The starting design was a 66-residue minibinder of two helices joined by an acidic loop, and it had no well-defined placement on its target, a putative bacterial pre-16S rRNA nuclease. All structures and binding outcomes described here were computed, and none was measured in an assay.

Target sequence: MEVHETRSLGLDIGDKRIGVALSDPQGILASPFTIINCKNETADIEAIINIISQHQVERIVVGLPRSMDGSLGKQAEKVKAFVQKLCSQTKVPVEFRDERLSTVSAKRLMQAANAKKPRKKARDDAVAAAIILQGYLDEGHFSPLK

Starting design: SAEEMREILLRILLNTAQEMLMKNAEDYDDDDDDEEAIRIFERAQDAAIKMVKRYISEFDEWAEQQ

Folding the sequences together gives this model.
């Protein structure tokens, strides 16, 4: 069985929670997967490593918050530091994606999240991770339906 | 054009699939080792992708006849 079983992982790293999304093996759809409630850096990274192993993740996409003027703020430096630690514990490559590039697609996903039936435990952080990952997939990195 | 209609349809299908797959995003659970839960998520995502592909294929067959 084959490399088409590998997935991409999307992360929205915050101080209190990490939103997690997973792609399908063909790189068509990013789906909200789970939320990690942050305990400490070591435990948080271990949770990510477990997800990587369980879902055969071979690419990680991390949202990188930027100020409106395009500069990196204190939160972006925290995200980079976390990712540096994560990279020391996995060989899976990590790419950053600018969260400001969440555009019309992000608005549509947020509107869909307000559907008639409320979603229990669906959190903005997991949806944000899916928006980040979907943007990466849409940019032609893998797009068999395009 | 048919290409513009196809892009609109694909966007609608992907948004719909994502909405259908939106699960309760629960706190990270130590039971994430549960092979059945992993397979349920992956099967649901695979099924949604198959549906998207089926509808797009039907559109393409229709468009070929125009």
């Amino acid at each position: 069985m084959e490399v088409h079983e590998t997935r991409s992982l999307g992360l929205d790293i915050g101080d209190k929670r990490i939103g997690v999304a997973l792609s399908d093996p063909q790189g068509i759809l990013a789906s909200p997967f789970t939320i990690i409630n942050c305990k400490n850096e070591t435990a948080d990274i271990e949770a990510i490593i477990n997800i990587i192993s369980q879902h055969q993740v071979e690419r990680i996409v991390v949202g990188l918050p930027r100020s409106m003027d395009g500069s990196l703020g204190k939160q972006a430096e925290k995200v980079k530091a976390f990712v540096q630690k994560l990279c020391s514990q996995t060989k899976v490559p990590v790419e950053f994606r600018d969260e400001r590039l969440s555009t019309v697609s992000a608005k549509r996903l947020m509107q869909a999240a307000n559907a008639k039936k409320p979603r229990k435990k669906a959190r903005d952080d997991a949806v944000a991770a899916a928006i980040i990952l979907q943007g990466y997939l849409d940019e032609g990195h893998f797009s068999p339906l395009k | 054009s048919a290409e513009e209609m196809r892009e609109i349809l694909l966007r609608i299908l992907l948004n719909t699939a994502q909405e259908m797959l939106m699960k309760n995003a629960e706190d990270y659970d130590d039971d994430d080792d549960d092979e059945e839960a992993i397979r349920i998520f992956e099967r649901a995502q695979d099924a949604a992708i198959k549906m998207v592909k089926r509808y797009i294929s039907e559109f393409d067959e229709w468009a070929e006849q125009q």

## Variant 1: F41L and I49H

Two substitutions in the binder's second helix replaced Phe41 with a smaller leucine and Ile49 with a more polar histidine. Neither original residue had contacts that could be assigned. The pair was expected to reduce affinity and was dropped. The variant also lacked a clear placement, leaving the cause unknown.

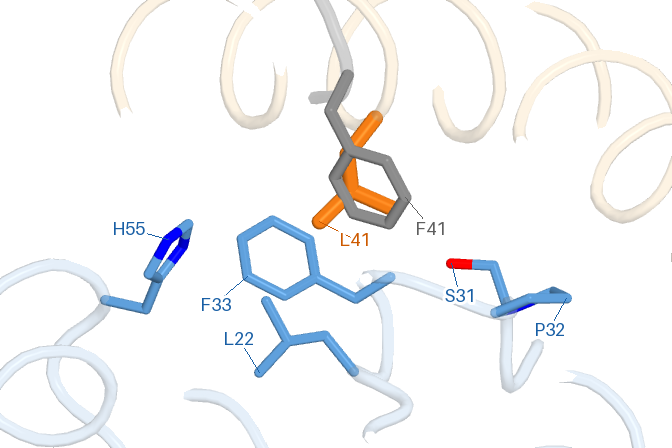
F41L is shown near target Leu22, Ser31, Pro32 and Phe33, with the old side chain gray, the new one orange and target residues blue. These views use one predicted model apiece and draw its polar contacts as dashes; the text follows the consensus of the predictions, so the two can differ.

## Variant 2: E19R and E42T

Binder Glu19, in the first helix, became arginine, and Glu42, in the second, became threonine; neither glutamate had a known partner. Affinity was expected to fall, so the starting design stayed. The binder had become less acidic, but without a reliable pose the loss could not be tied to charge.

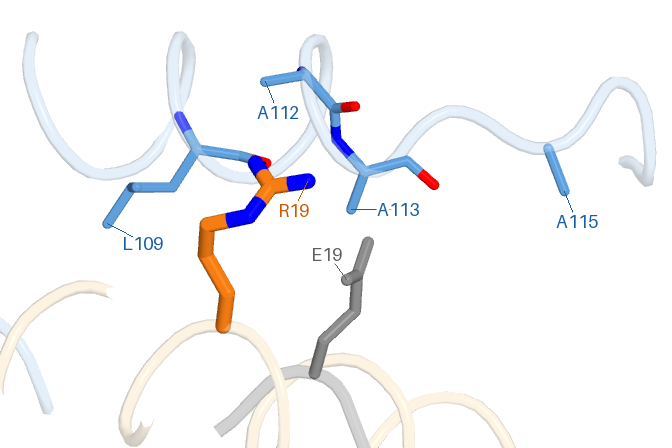
E19R is shown with target Leu109, Ala112, Ala113 and Ala115.

## Variant 3: A25K and E42Q

This variant put lysine in place of binder Ala25, late in the first helix, and neutralized Glu42, both still without defined contacts. The substitutions were expected to reduce affinity and were discarded. The binder's position remained uncertain, and no contact explained the result.

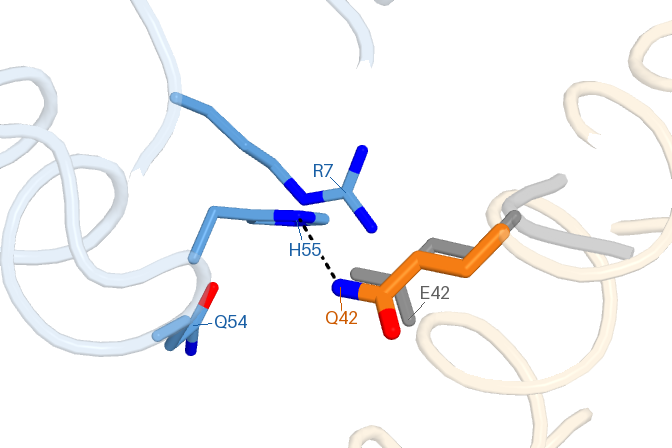
E42Q is shown with target Arg7, Gln54 and His55.

## Variant 4: A17G

A17G removed the methyl group of binder Ala17, a first-helix residue with no established partner. The change was expected to enhance affinity, and the variant became the working design. The binder now took a defined pose, with Gly17 just grazing target Leu29. Glycine usually destabilizes a helix, but here its small size may have let the helix settle closer to the target.

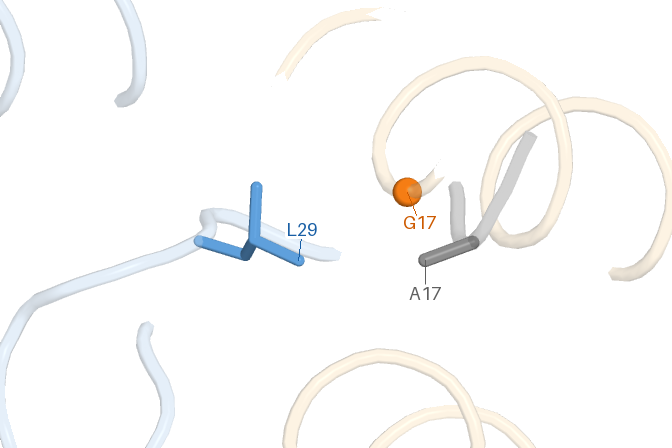
A17G is shown beside target Leu29.

## Variant 5: R6Y

Binder Arg6, early in the first helix, formed a hydrogen bond to the backbone of Leu145 in the target's C-terminal tail. Replacing it with tyrosine was expected to reduce affinity greatly, and arginine was kept. The variant lost its defined pose, perhaps because a rigid ring could not reproduce the reach and hydrogen bonding of arginine.

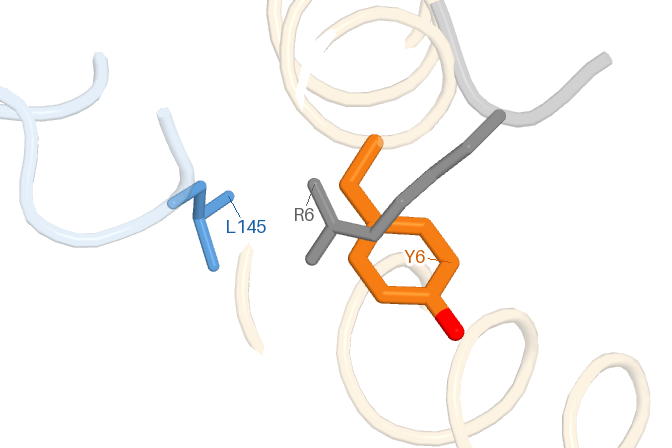
R6Y, laid onto the earlier design's pose, is shown with target Leu145.

## Variant 6: E19Q and M22K

In the binder's first helix, Glu19 brushed target Leu109, while Met22 lay against target Pro32, Ala113 and Val127. They became glutamine and lysine, respectively. A large drop in affinity was expected, and the pair was rejected. No reliable pose remained. A charged lysine on that nonpolar patch was the likelier cause, although the substitutions were not tested separately.

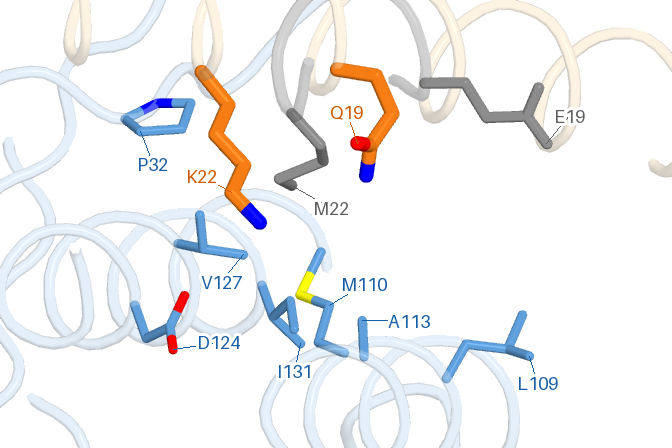
M22K and E19Q are shown with target residues including Pro32, Leu109, Ala113 and Val127.

## Variant 7: L10F and K53R

Binder Leu10, in the first helix, rested on target Leu145, and Lys53, in the second, hydrogen-bonded to target Gln26. Changing them to phenylalanine and arginine was expected to reduce affinity sharply, so the working design stood. The placement became uncertain. Each substitution kept the general chemistry but added bulk, and either might have disturbed the fit.

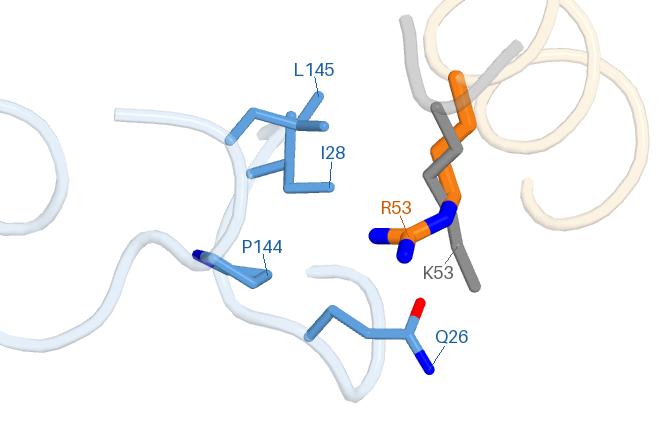
K53R is shown with target Gln26, Ile28, Pro144 and Leu145.

## Variant 8: E26D and F41K

E26D shortened a binder glutamate that leaned on target Lys117 and Arg123. F41K replaced a ring that covered target Leu22, Ser31, Pro32 and Phe33. Expected affinity fell steeply, and neither was retained. The pose was no longer defined. Lysine seemed poorly suited to the largely hydrophobic strand surface under Phe41, though the shorter reach of Asp26 could also have contributed.

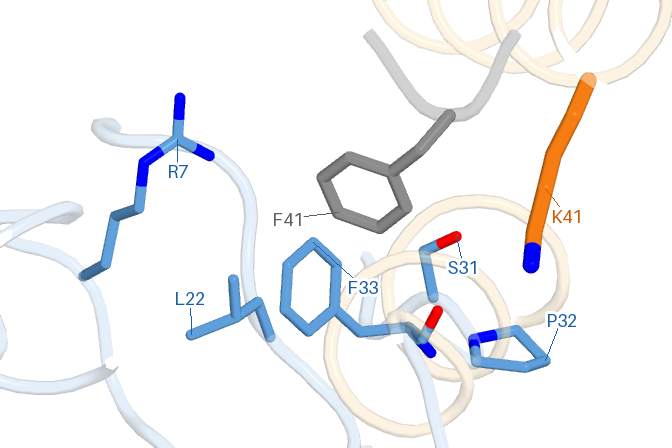
F41K, laid onto the earlier design's pose, is shown with target Arg7, Leu22, Ser31, Pro32 and Phe33.

## Variant 9: L14E

Binder Leu14, in the first helix, made glancing contact with target Ile28, Leu29 and Lys146. Glutamate in its place was expected to reduce affinity severely and was rejected. The binder lost its clear placement. The cost of burying a carboxylate beside the aliphatic side chains of the target loop probably outweighed any attraction to the lysine.

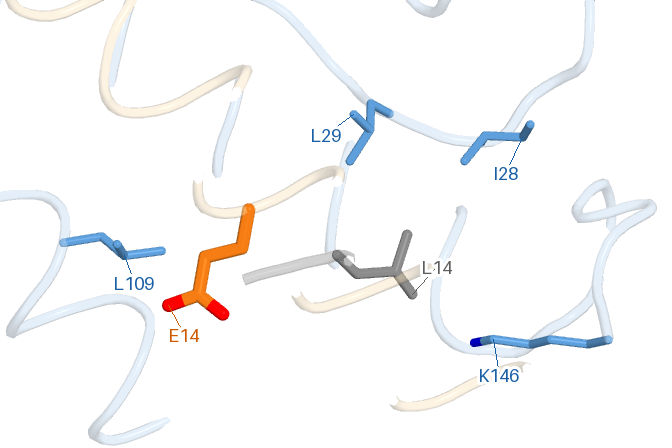
L14E, laid onto the earlier design's pose, is shown with target Ile28, Leu29, Leu109 and Lys146.

## Variant 10: A25Y

Binder Ala25, which sat against target Pro32 and Arg123, was enlarged to tyrosine. This was expected to enhance affinity, and it entered the working design. Tyr25 kept those partners and also reached target Ala126 and Val127, apparently filling space that alanine had left empty.

Nearby binder residues rearranged. Glu26 and Tyr28 gained backbone hydrogen bonds to target Arg123, and Asp30 formed a salt bridge with it, while Tyr28 left target Pro32 and Phe33.

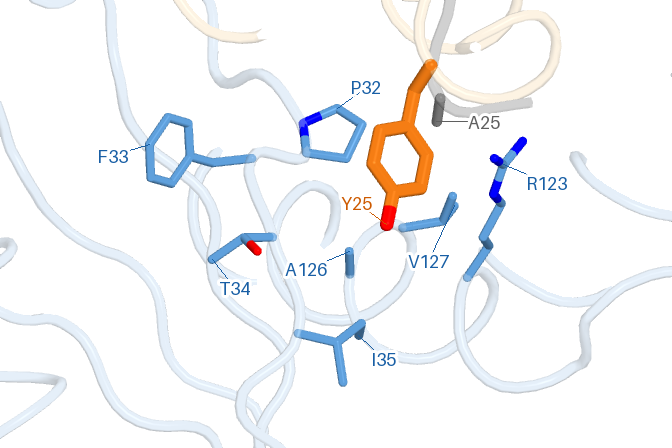
A25Y is shown with target residues including Pro32, Arg123, Ala126 and Val127.

## Variant 11: L10K

Lysine replaced binder Leu10, which lay on target Leu145. Affinity was expected to stay about the same, and leucine remained. Lys10 still touched Leu145, presumably through the hydrocarbon part of its side chain. New contacts elsewhere, including a hydrogen bond from binder Arg6 to the backbone of target Lys146, brought no net benefit.

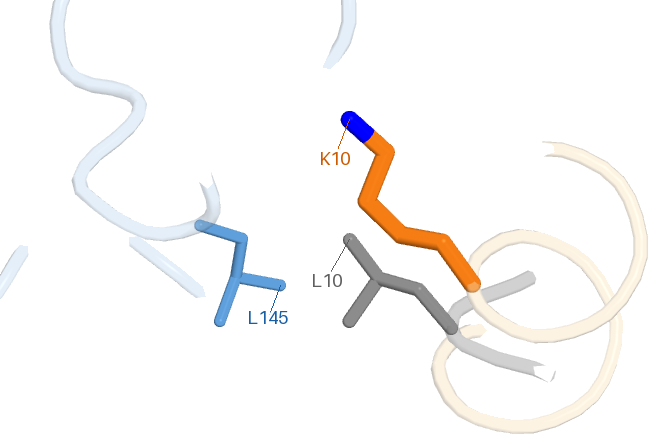
L10K is shown beside target Leu145.

## Variant 12: Q18M

Binder Gln18, midway along the first helix, touched only target Gln134. With methionine there, affinity was expected to rise, and the substitution was carried forward. Met18 kept that contact and extended to target Leu29, Ala30, Leu109 and Ala130. A flexible, nonpolar side chain probably suited this hydrophobic pocket better than an amide did.

Elsewhere, binder Met22 gained target Leu109, Glu42 formed a salt bridge with target Arg7, and Gln45 met target Ser31, while Asp30 lost its salt bridge.

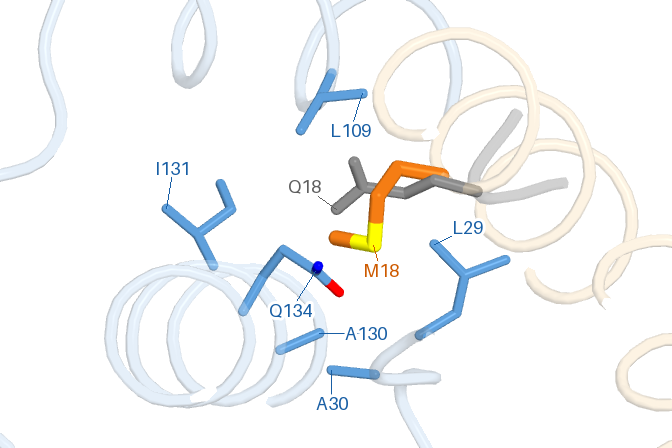
Q18M is shown with target Leu29, Ala30, Leu109, Ala130, Ile131 and Gln134.

## Variant 13: E7Q

E7Q removed the charge from binder Glu7, a first-helix residue with no persistent target contact. No appreciable change in affinity was expected, and it was not adopted. Gln7 likewise found no partner, suggesting that this charge mattered little, although binder Gln45 lost its contact with target Ser31.

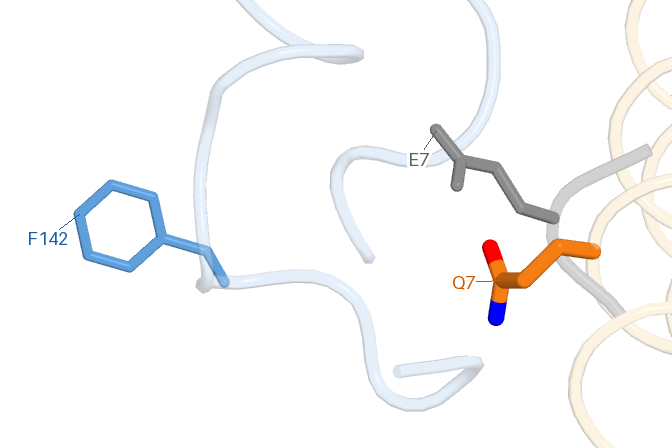
E7Q is shown with target Phe142.

## Variant 14: M22I and I38Q

Binder Met22, spread across target Pro32, Leu109, Ala112, Ala113 and Val127, became isoleucine. Ile38, in the second helix and without a lasting contact, became glutamine. Together they were expected to enhance affinity, and both joined the working design.

Ile22 touched only target Val127, and Gln38 skimmed target Phe33 and His55. Binder Glu42 and Gln45 lost their contacts with target Arg7 and Ser31, and Glu26 came near the like charge of target Asp124. These contacts did not explain the gain, and neither substitution could be credited alone.

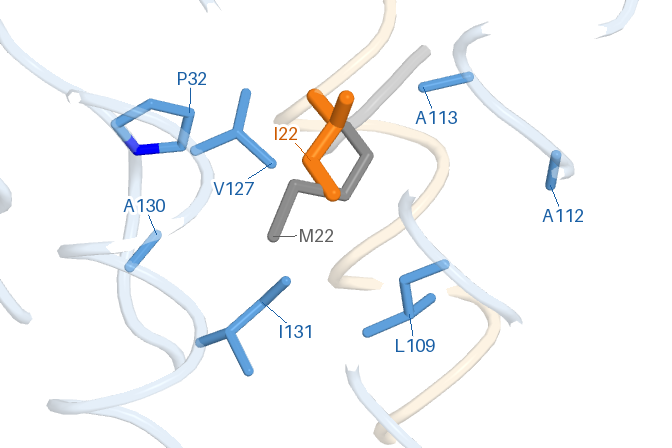
M22I is shown with target residues including Pro32, Leu109, Ala113 and Val127.

## Variant 15: A48K

Binder Ala48, in the second helix, lightly touched target Leu29 and was changed to lysine. The substitution was expected to reduce affinity substantially, so alanine stayed. Lys48 touched Leu29 just as lightly, while binder Ile22 gained target Pro32 and Leu21 lost target Ser31. Such small shifts hardly accounted for the loss, though a long, charged side chain may have been awkward beside Leu29.

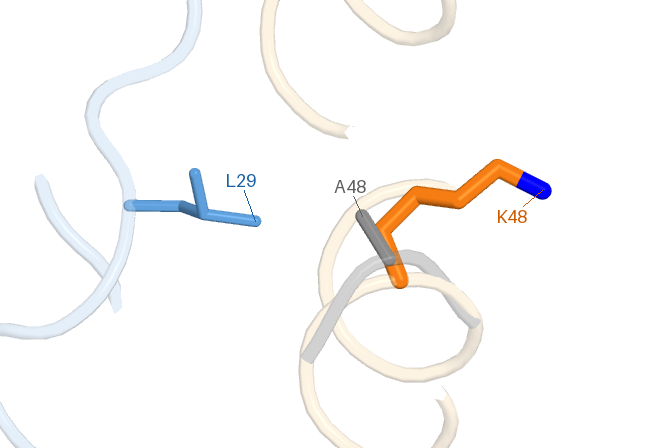
A48K is shown beside target Leu29.

## Variant 16: Y28E and I49V

Tyr28, in the binder's loop, made a backbone hydrogen bond to target Arg123, and Ile49 rested on target Asp24, Ile28 and Leu29. Exchanging them for glutamate and valine was expected to enhance affinity, and both were kept.

Glu28 preserved the backbone bond, and Val49 retained target Asp24 and Leu29. Binder Val52 and Lys53 now met target Ile28, and Ile22 reached target Ala113. The smaller valine may have let the helix seat more closely, or the glutamate may have suited the basic surface around Arg123; their effects were not separated.

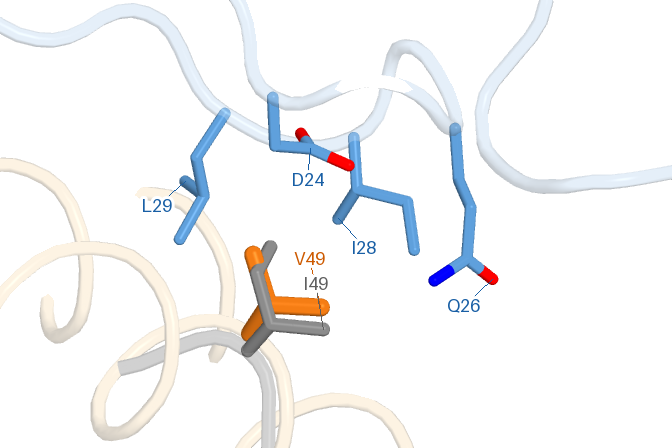
I49V is shown with target Asp24, Gln26, Ile28 and Leu29.

## Variant 17: L14F and K53F

Phenylalanine replaced both binder Leu14, now nestled against target Ile28, Leu29 and Phe142, and Lys53, which hydrogen-bonded to target Gln26 and touched Ile28. A large loss of affinity was expected, and the variant was set aside. It had no dependable pose. A ring may have crowded position 14, and at position 53 it could not supply the side-chain hydrogen bond.

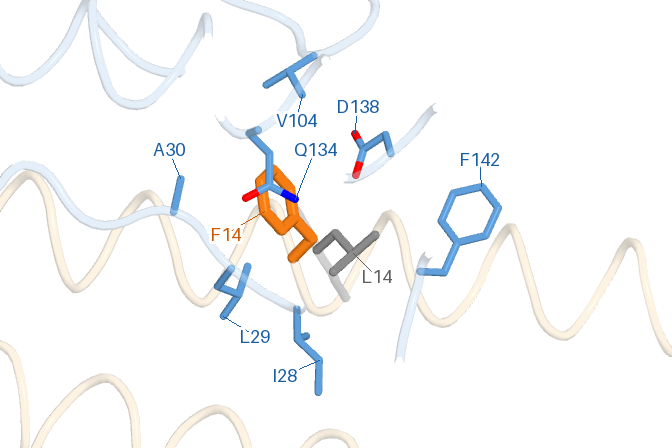
L14F, laid onto the earlier design's pose, is shown with target residues including Ile28, Leu29 and Phe142.

## Variant 18: A2L and A37M

Binder Ala2 and Ala37, one in each helix and neither in steady contact with the target, became leucine and methionine. Expected affinity was essentially unchanged, and the alanines remained. The larger side chains did not engage the target either, which probably explained the lack of effect.

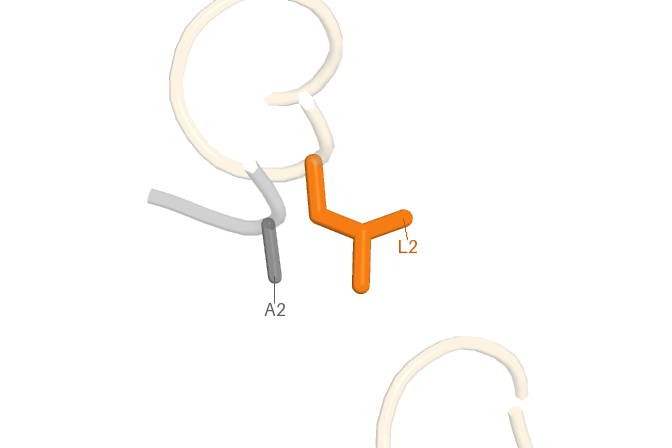
A2L is shown, with no target residue close enough to be drawn.

## The final design

The best design was variant 16, which carried A17G, Q18M, M22I, A25Y, Y28E, I38Q and I49V. It had a confidently predicted interface and was expected to bind far more strongly than the starting design.

Final design: SAEEMREILLRILLNTGMEMLIKNYEDEDDDDDDEEAQRIFERAQDAAVKMVKRYISEFDEWAEQQ

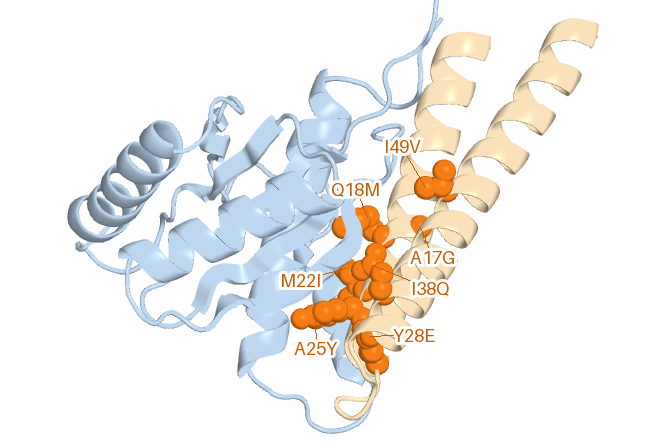
The final complex is shown with the target pale blue, the binder pale orange and the side chains that differ from the start as orange spheres.

## What the target wanted

The predictions favored a nonpolar face on the binder's first helix: leucine at 14 against target Ile28, Leu29 and Phe142, methionine at 18 in the pocket lined by target Leu29, Leu109, Ala130 and Ile131, and a hydrophobic residue at 22 on target Val127. They also favored glycine at 17 and tyrosine at 25, between target Pro32 and Arg123. On the second helix, Phe41 covered the target's strands and Val49 met its Leu29.

Polar contacts bordered this core in the final model. Binder Asp27 and Asp30 formed salt bridges with target Lys116, Lys120 and Arg123, and backbone hydrogen bonds from positions 26 and 28 also held Arg123. Binder Gln45 hydrogen-bonded to target Arg7 and Ser31, and Lys53 to target Gln26.

The predictions disfavored glutamate at binder position 14, lysine at 48 and tyrosine at 6. Paired substitutions argued more tentatively against lysine at 22 or 41, phenylalanine at 10 or 14, and replacing Lys53. The changes tried at positions 2, 7 and 37, which had no steady hold on the target, offered no predicted gain.